User: My starting design is a nanobody against a zinc-binding CMP/dCMP deaminase from Actinomycetota. How does it sit?

Target: MHQETARDVHWLRMAIALSQQARAAGDEPFGALLVGAGGVLLAQERNSVVTDRDVSAHPELKLAVWAGRNLDPEVARLTTMYTSCENCAMCAAAMVWANLGTLVYSLSGTSLTELQGPRHTTMTIRAREIFLHTSRPVEVRGPLIEEEARAVHAGYWA

Nanobody: EVQLQASGGGLVQAGGSLRLSCAASGSVNLGAIAAWYRQSPGKERELVAKSKFGILTYADSVKGRFTISNDAAKNTVDLQMNSLKPEDTAVYYCNAFKFPGGDVDDPSNYVWGQGTQVTVSS

Modelled complex:
Amino acid sequence: MHQETARDVHWLRMAIALSQQARAAGDEPFGALLVGAGGVLLAQERNSVVTDRDVSAHPELKLAVWAGRNLDPEVARLTTMYTSCENCAMCAAAMVWANLGTLVYSLSGTSLTELQGPRHTTMTIRAREIFLHTSRPVEVRGPLIEEEARAVHAGYWA
Amino acid sequence: EVQLQASGGGLVQAGGSLRLSCAASGSVNLGAIAAWYRQSPGKERELVAKSKFGILTYADSVKGRFTISNDAAKNTVDLQMNSLKPEDTAVYYCNAFKFPGGDVDDPSNYVWGQGTQVTVSS
């Protein structure tokens, strides 16, 4: 396994564990974290949309807000978001405003849509497409270990 | 409970060197934000060196003589002190950010270590 892929998988498994915690708490099964240069864990979050009664309480948005408050732009540019599921449009835009430089995700937005089925509200625009329309590049890697992330969603969207 | 342990102090002659080390127990990640402060008798505690997300800051009085470094694998932060002067005599304290995702401007998100005495004789 390539060293970069092994590091990505390591951090993605932590994001997936956070998604399990969100589900166990009665929230949507999503988790994410920020890792700085040198492999330093900076912050971690899980979904709390249901328990906070807040449609914006996505882990990726919480992390982008934290980064905007706490990281100089130069540090943010070298920071990677690892997320159990590809950012929705709201959270992709937030990464841009927070100057975060890299997104790595496990479950793709397409796979999530398949899991949710026709009864749930979905967005079809993907994070990669959002990043094509910004003045600043965001590196994207994924999907990786998608079946591990998918497993956390079993029975959740039915 | 999160604890920091500072070590490496001692008595040294002027011009000599010492290496201080700060080790964390529990979930503290010294690679994020960590700092060394010192306090001389009758004076207020002052910042000596700080590493904040890889950006290093030094007090003017120690620039070029002291070096802060992190070892993420060992979860330690060290202060290498060279060309020591009698005015460097102080109790040295390490301080670290204890909560990933906490507000970096909130002092309650930091933890202090016990002091280690450095004495520089002329």

Model: With residues numbered sequentially along each chain, the binder's CDR2 rests Phe53 against target Leu42, Leu71 and Val75. Its CDR3 backbone hydrogen-bonds to the target: Gly101 to the Leu42 backbone, Gly101 and Gly102 to Trp66, and Val104 to Asn70. All structures and outcomes here come from computation, with no experiment behind them.

User: Binder Gly102 bonds to target Trp66. Give me a call on G102A: keep, cut, or indifferent?

Model: Indifferent; predicted binding is flat, so the starting design stays. Alanine makes the same backbone bond, and its methyl group apparently fits.

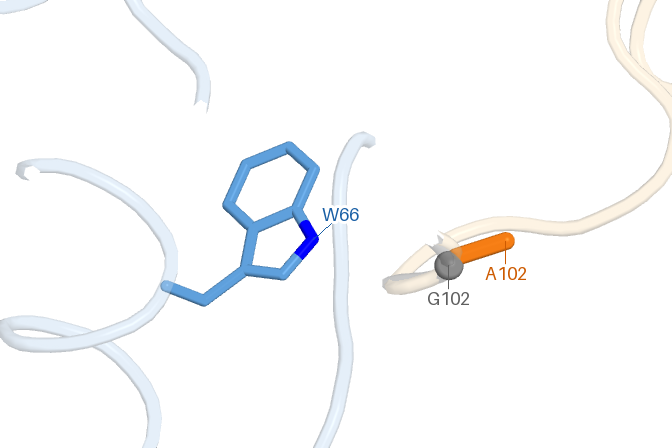
G102A beside target Trp66, with the old side chain gray, the new one orange and target residues blue. These views use one predicted model apiece and draw its polar contacts as dashes; the text goes by what most predictions agree on, which may be fewer bonds.

User: Binder Ala32 grazes target Val40, Ile55 grazes Asp72 and Val75, and Pro100 grazes Leu41, Leu42 and Ala43. Does A32W/I55F/P100W bring stronger binding?

Model: No, predicted binding weakens, and no reliable pose emerges. Three aromatic rings may crowd the interface, though none can be blamed individually.

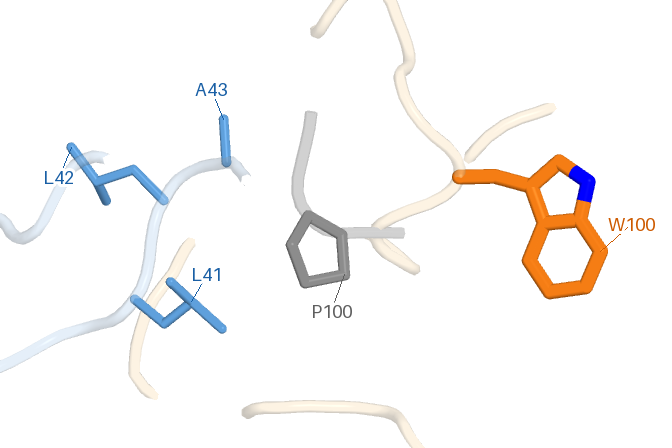
P100W laid onto the earlier design's pose, near target Leu41, Leu42 and Ala43.

User: Binder Phe53 lies against target Leu42, Leu71 and Val75. Before I order F53Y, does it hurt binding?

Model: Yes, modelled binding suffers, and the placement becomes uncertain. The added hydroxyl probably suits this greasy patch poorly.

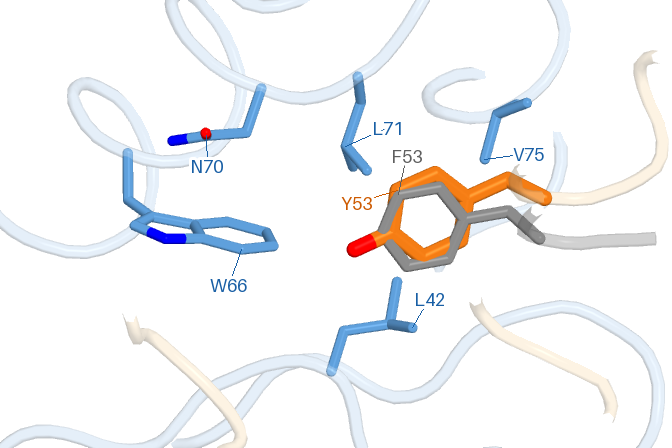
F53Y among target Leu42, Trp66, Leu71 and Val75.

User: Besides those Phe53 and Gly102 contacts, binder Asp103 brushes target Trp66 and Asn70. Does F53W/G102V/D103H push affinity up or down?

Model: Down, in the prediction, with no dependable pose. Extra bulk could be responsible, but the three effects cannot be separated.

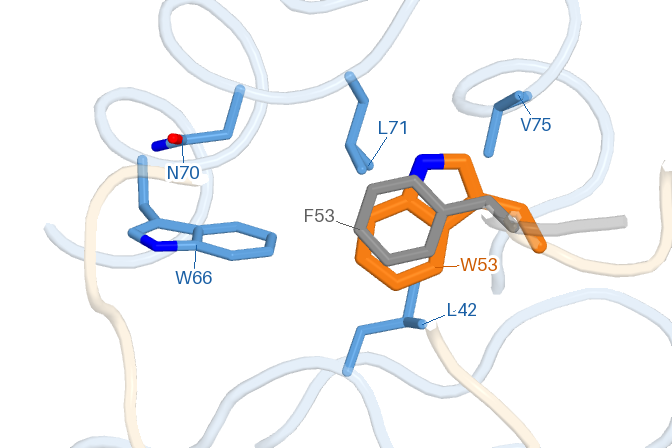
F53W among target Leu42, Trp66, Leu71 and Val75.

User: Ala32, in CDR1, hardly reaches target Val40. Claim: A32I makes a better binder. Agree or disagree?

Model: Agree, it is predicted to bind better and becomes the best design so far. Ile32 nestles against target Val40 and Leu42, suggesting that a longer hydrophobic side chain fills space alanine leaves empty.

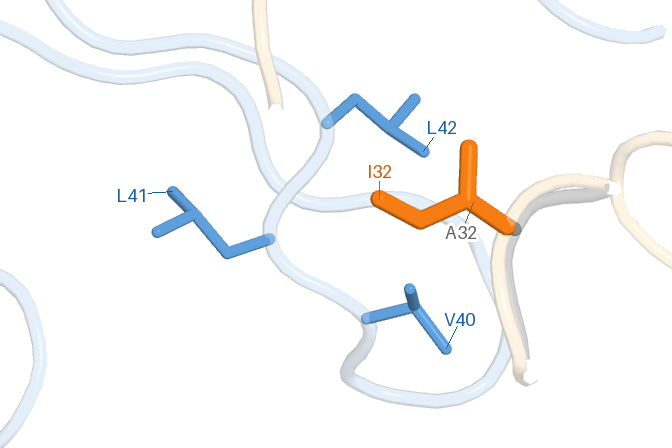
A32I beside target Val40, Leu41 and Leu42.

User: In that design, binder Asp103 only skims target Asn70. Does D103Q weaken the interaction?

Model: No, the modelled interaction tightens, and D103Q is carried forward with A32I. Gln103 hydrogen-bonds to Asn70, probably because its longer, neutral side chain reaches the target's amide more easily.

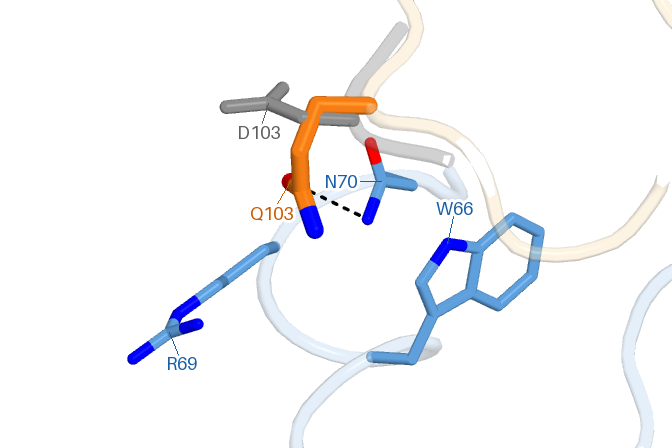
D103Q near target Trp66, Arg69 and Asn70.

User: Asn29, in CDR1, lightly touches target Val40. Keep, cut, or indifferent on N29I?

Model: Cut; predicted binding worsens sharply. There is no trustworthy pose, and asparagine's faint contact does not explain the loss.

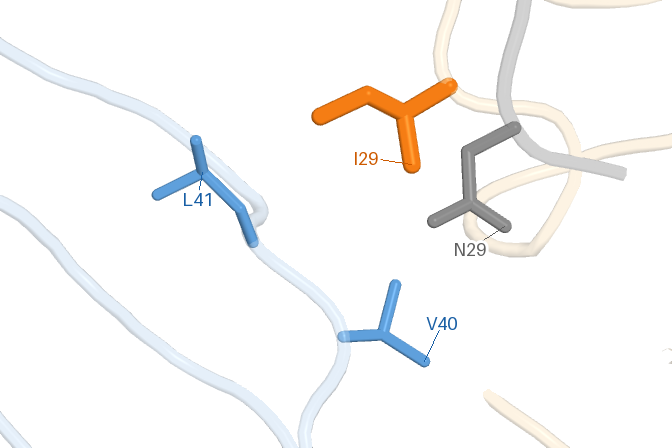
N29I near target Val40 and Leu41.

User: Binder Pro100 now presses on target Leu41 and Leu42. Does P100Y strengthen binding?

Model: No, computed binding weakens greatly, leaving the placement unresolved. Proline's compact, rigid ring may shape CDR3 against this target strand in a way tyrosine cannot.

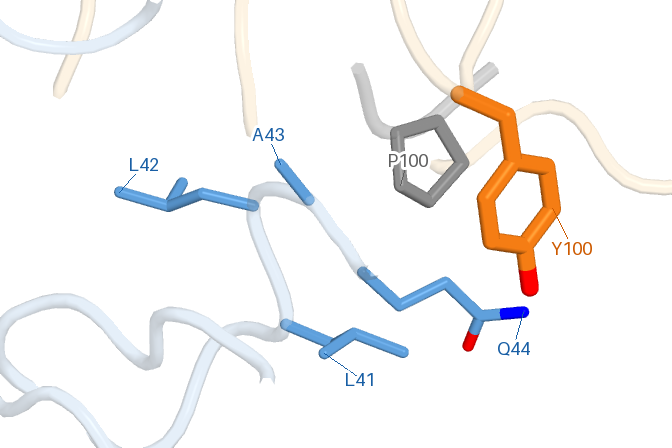
P100Y beside target Leu41, Leu42, Ala43 and Gln44.

User: Phe97, in CDR3, has no consistent target contact. Does F97L hurt binding?

Model: No, it is predicted to be essentially neutral, and the best design so far stands. Leu97 also stays off the target. Binder Phe53 gains contact with target Trp66 while Ile32 and Pro100 lose Leu42, shifts that may cancel.

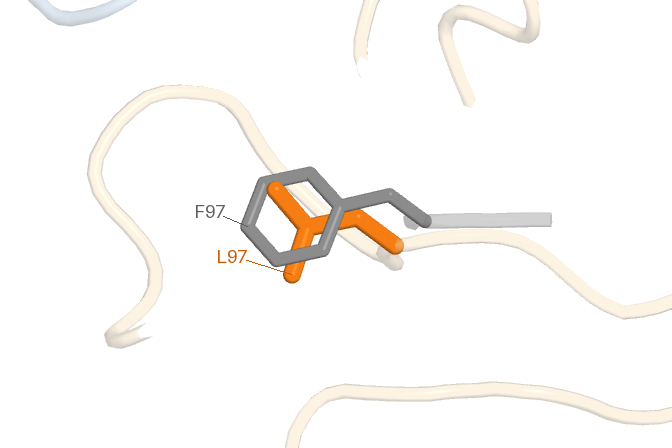
F97L, with no target residue close enough to draw.

User: Binder Gly31 grazes target Val40, Gly101 bonds to Leu42 and Trp66, and Gln103 bonds to Asn70. Which way does G31A/G101N/Q103R move affinity?

Model: Far down, by prediction, with no credible pose. A side chain at 101 might disrupt the backbone bonds, though this design does not isolate that.

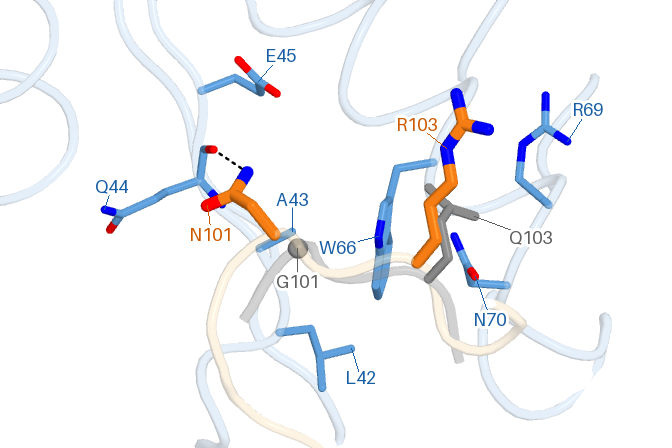
G101N and Q103R near target Leu42, Trp66, Arg69 and Asn70.

User: Binder Asn29 brushes target Val40, Phe97 has no steady partner, and Gly102 bonds to Trp66. Claim: N29I/F97L/G102A beats the best design so far. Agree or disagree?

Model: Agree, it is predicted to bind far better, and all three changes are carried forward. Ile29 settles on target Leu41, Ala102 keeps the Trp66 bond, and Leu97 remains off the target. Binder Phe53 gains Trp66, while Ile32 loses Val40 and Pro100 loses Leu42.

Singly, N29I is very harmful and the others neutral, although G102A alone is judged on the starting design. The changes seem to cooperate, perhaps by adjusting the loops so that Ile29 fits.

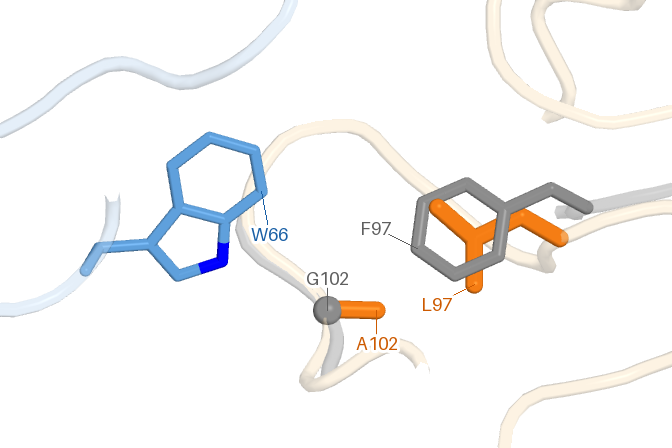
G102A and F97L, with target Trp66.

User: Binder Gly101 still bonds through its backbone to target Leu42 and Trp66. Does G101L weaken the interaction?

Model: Yes, severely in the prediction, and the binder has no clear placement. Such a close backbone approach probably leaves no room for leucine.

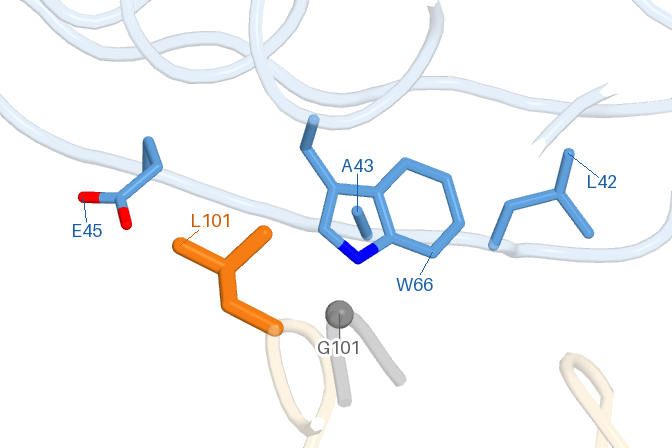
G101L among target Leu42, Ala43, Glu45 and Trp66.

User: Binder Phe53 now contacts target Leu42, Trp66, Leu71 and Val75, Gly101 retains its bonds, and Gln103 bonds to Arg69 and Asn70. What is your call on F53I/G101F/Q103Y?

Model: Cut; expected binding is far worse, without a reliable pose. Ring packing, backbone bonding and polar contacts could all be disturbed at once.

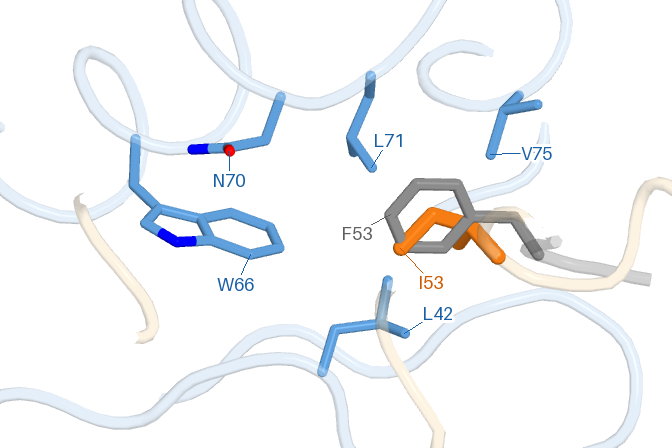
F53I among target Leu42, Trp66, Leu71 and Val75.

User: Binder Ile29 rests on target Leu41, Val104 touches and bonds to Asn70, and Asp105 skims Arg69 and Asn70. Does I29T/V104N/D105Q give stronger binding?

Model: No, modelled binding weakens greatly. Asn104 keeps the Asn70 contacts and adds a bond to its backbone, while Gln105 remains peripheral. However, Thr29 has no steady contact, and Gln103 loses its bond to target Arg69. Those losses may outweigh the gain, though no single change is isolated.

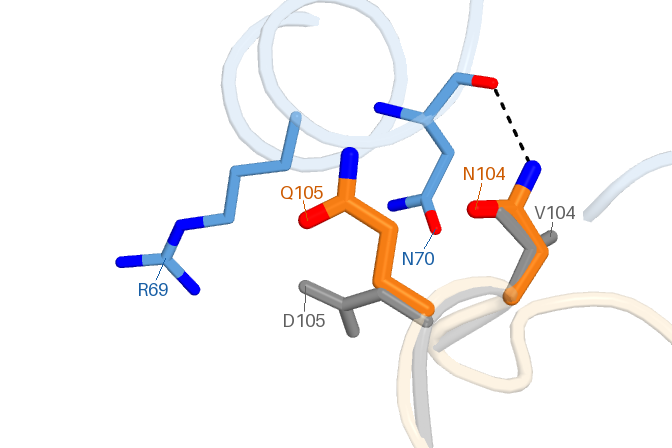
V104N and D105Q beside target Arg69 and Asn70.

User: Binder Phe53 covers target Leu42, Trp66, Leu71 and Val75. Would F53E hurt binding?

Model: Yes, predicted binding suffers badly. Glu53 retains only Leu42 and Val75, and placing a charge against hydrophobic residues is probably costly.

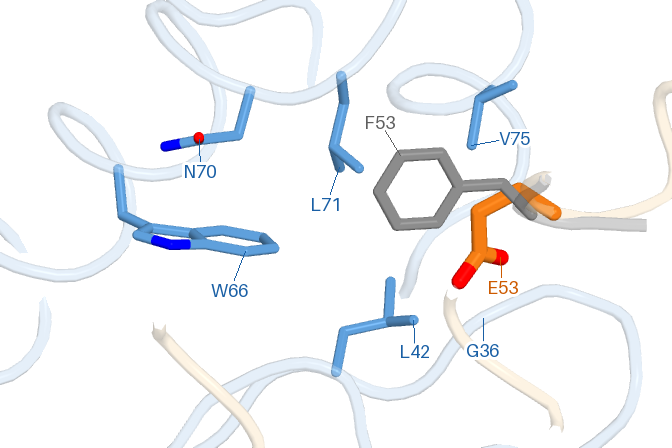
F53E among target Leu42, Trp66, Leu71 and Val75.

User: Given binder Gly101's bonds to target Leu42 and Trp66, does G101F alone push affinity up or down?

Model: Steeply down, as computed, with the pose in doubt. The ring likely keeps the two backbones apart.

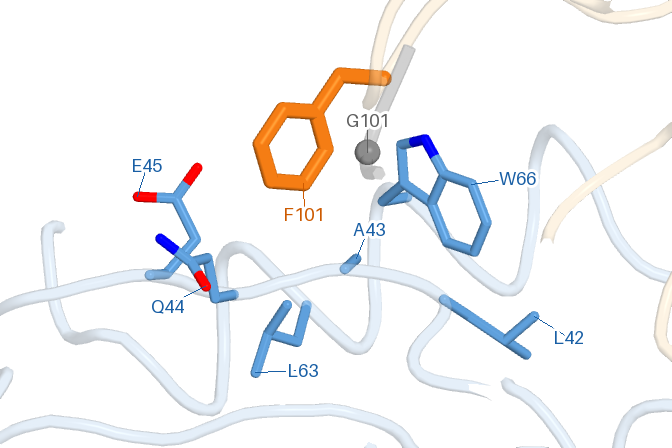
G101F near target Leu42, Ala43, Leu63 and Trp66.

User: Claim: G101I, replacing that same hydrogen-bonded glycine, improves the binder. Agree or disagree?

Model: Disagree; it is predicted to bind far worse, and no convincing pose appears. As with leucine and phenylalanine, the loop probably misses glycine's small size or backbone freedom.

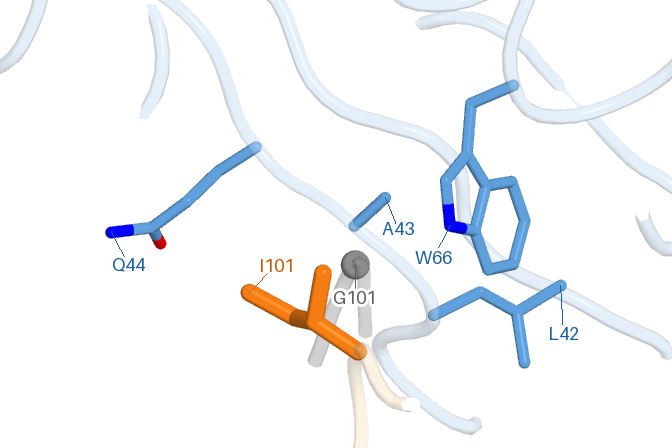
G101I near target Leu42, Ala43, Gln44 and Trp66.

User: Which design is best overall, and what does this target want?

Model: The best carries N29I/A32I/F97L/G102A/D103Q. It is predicted to bind far better than the start, with a confidently modelled interface.

Its sequence: EVQLQASGGGLVQAGGSLRLSCAASGSVILGIIAAWYRQSPGKERELVAKSKFGILTYADSVKGRFTISNDAAKNTVDLQMNSLKPEDTAVYYCNALKFPGAQVDDPSNYVWGQGTQVTVSS

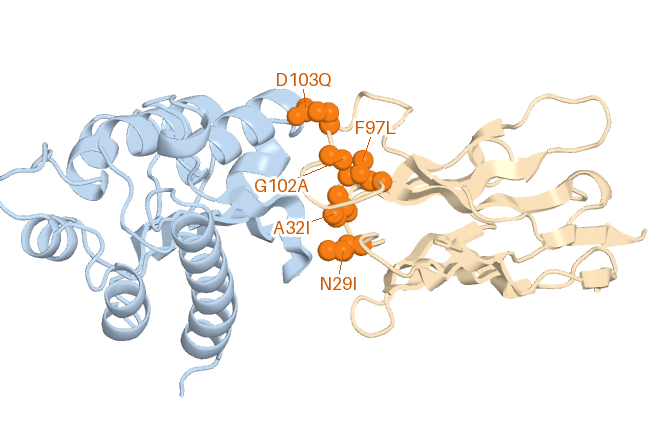
The final complex, with the target pale blue, the binder pale orange and side chains that differ from the start as orange spheres.

The predictions favor hydrophobic cover for the target's strand, with binder Ile29 and Pro100 on Leu41 and Ile32 on Leu42, although Ile29 is favored only alongside Leu97 and Ala102. They favor phenylalanine at binder position 53, bridging target Leu42, Trp66, Leu71 and Val75.

In CDR3 they favor glycine at 101 for backbone bonds to target Leu42 and Trp66, a small residue at 102, glutamine at 103 to reach the helix at Arg69 and Asn70, and Val104 retained against Asn70. They disfavor a hydroxyl or negative charge at 53, a large aromatic at 100, and every replacement tried at 101.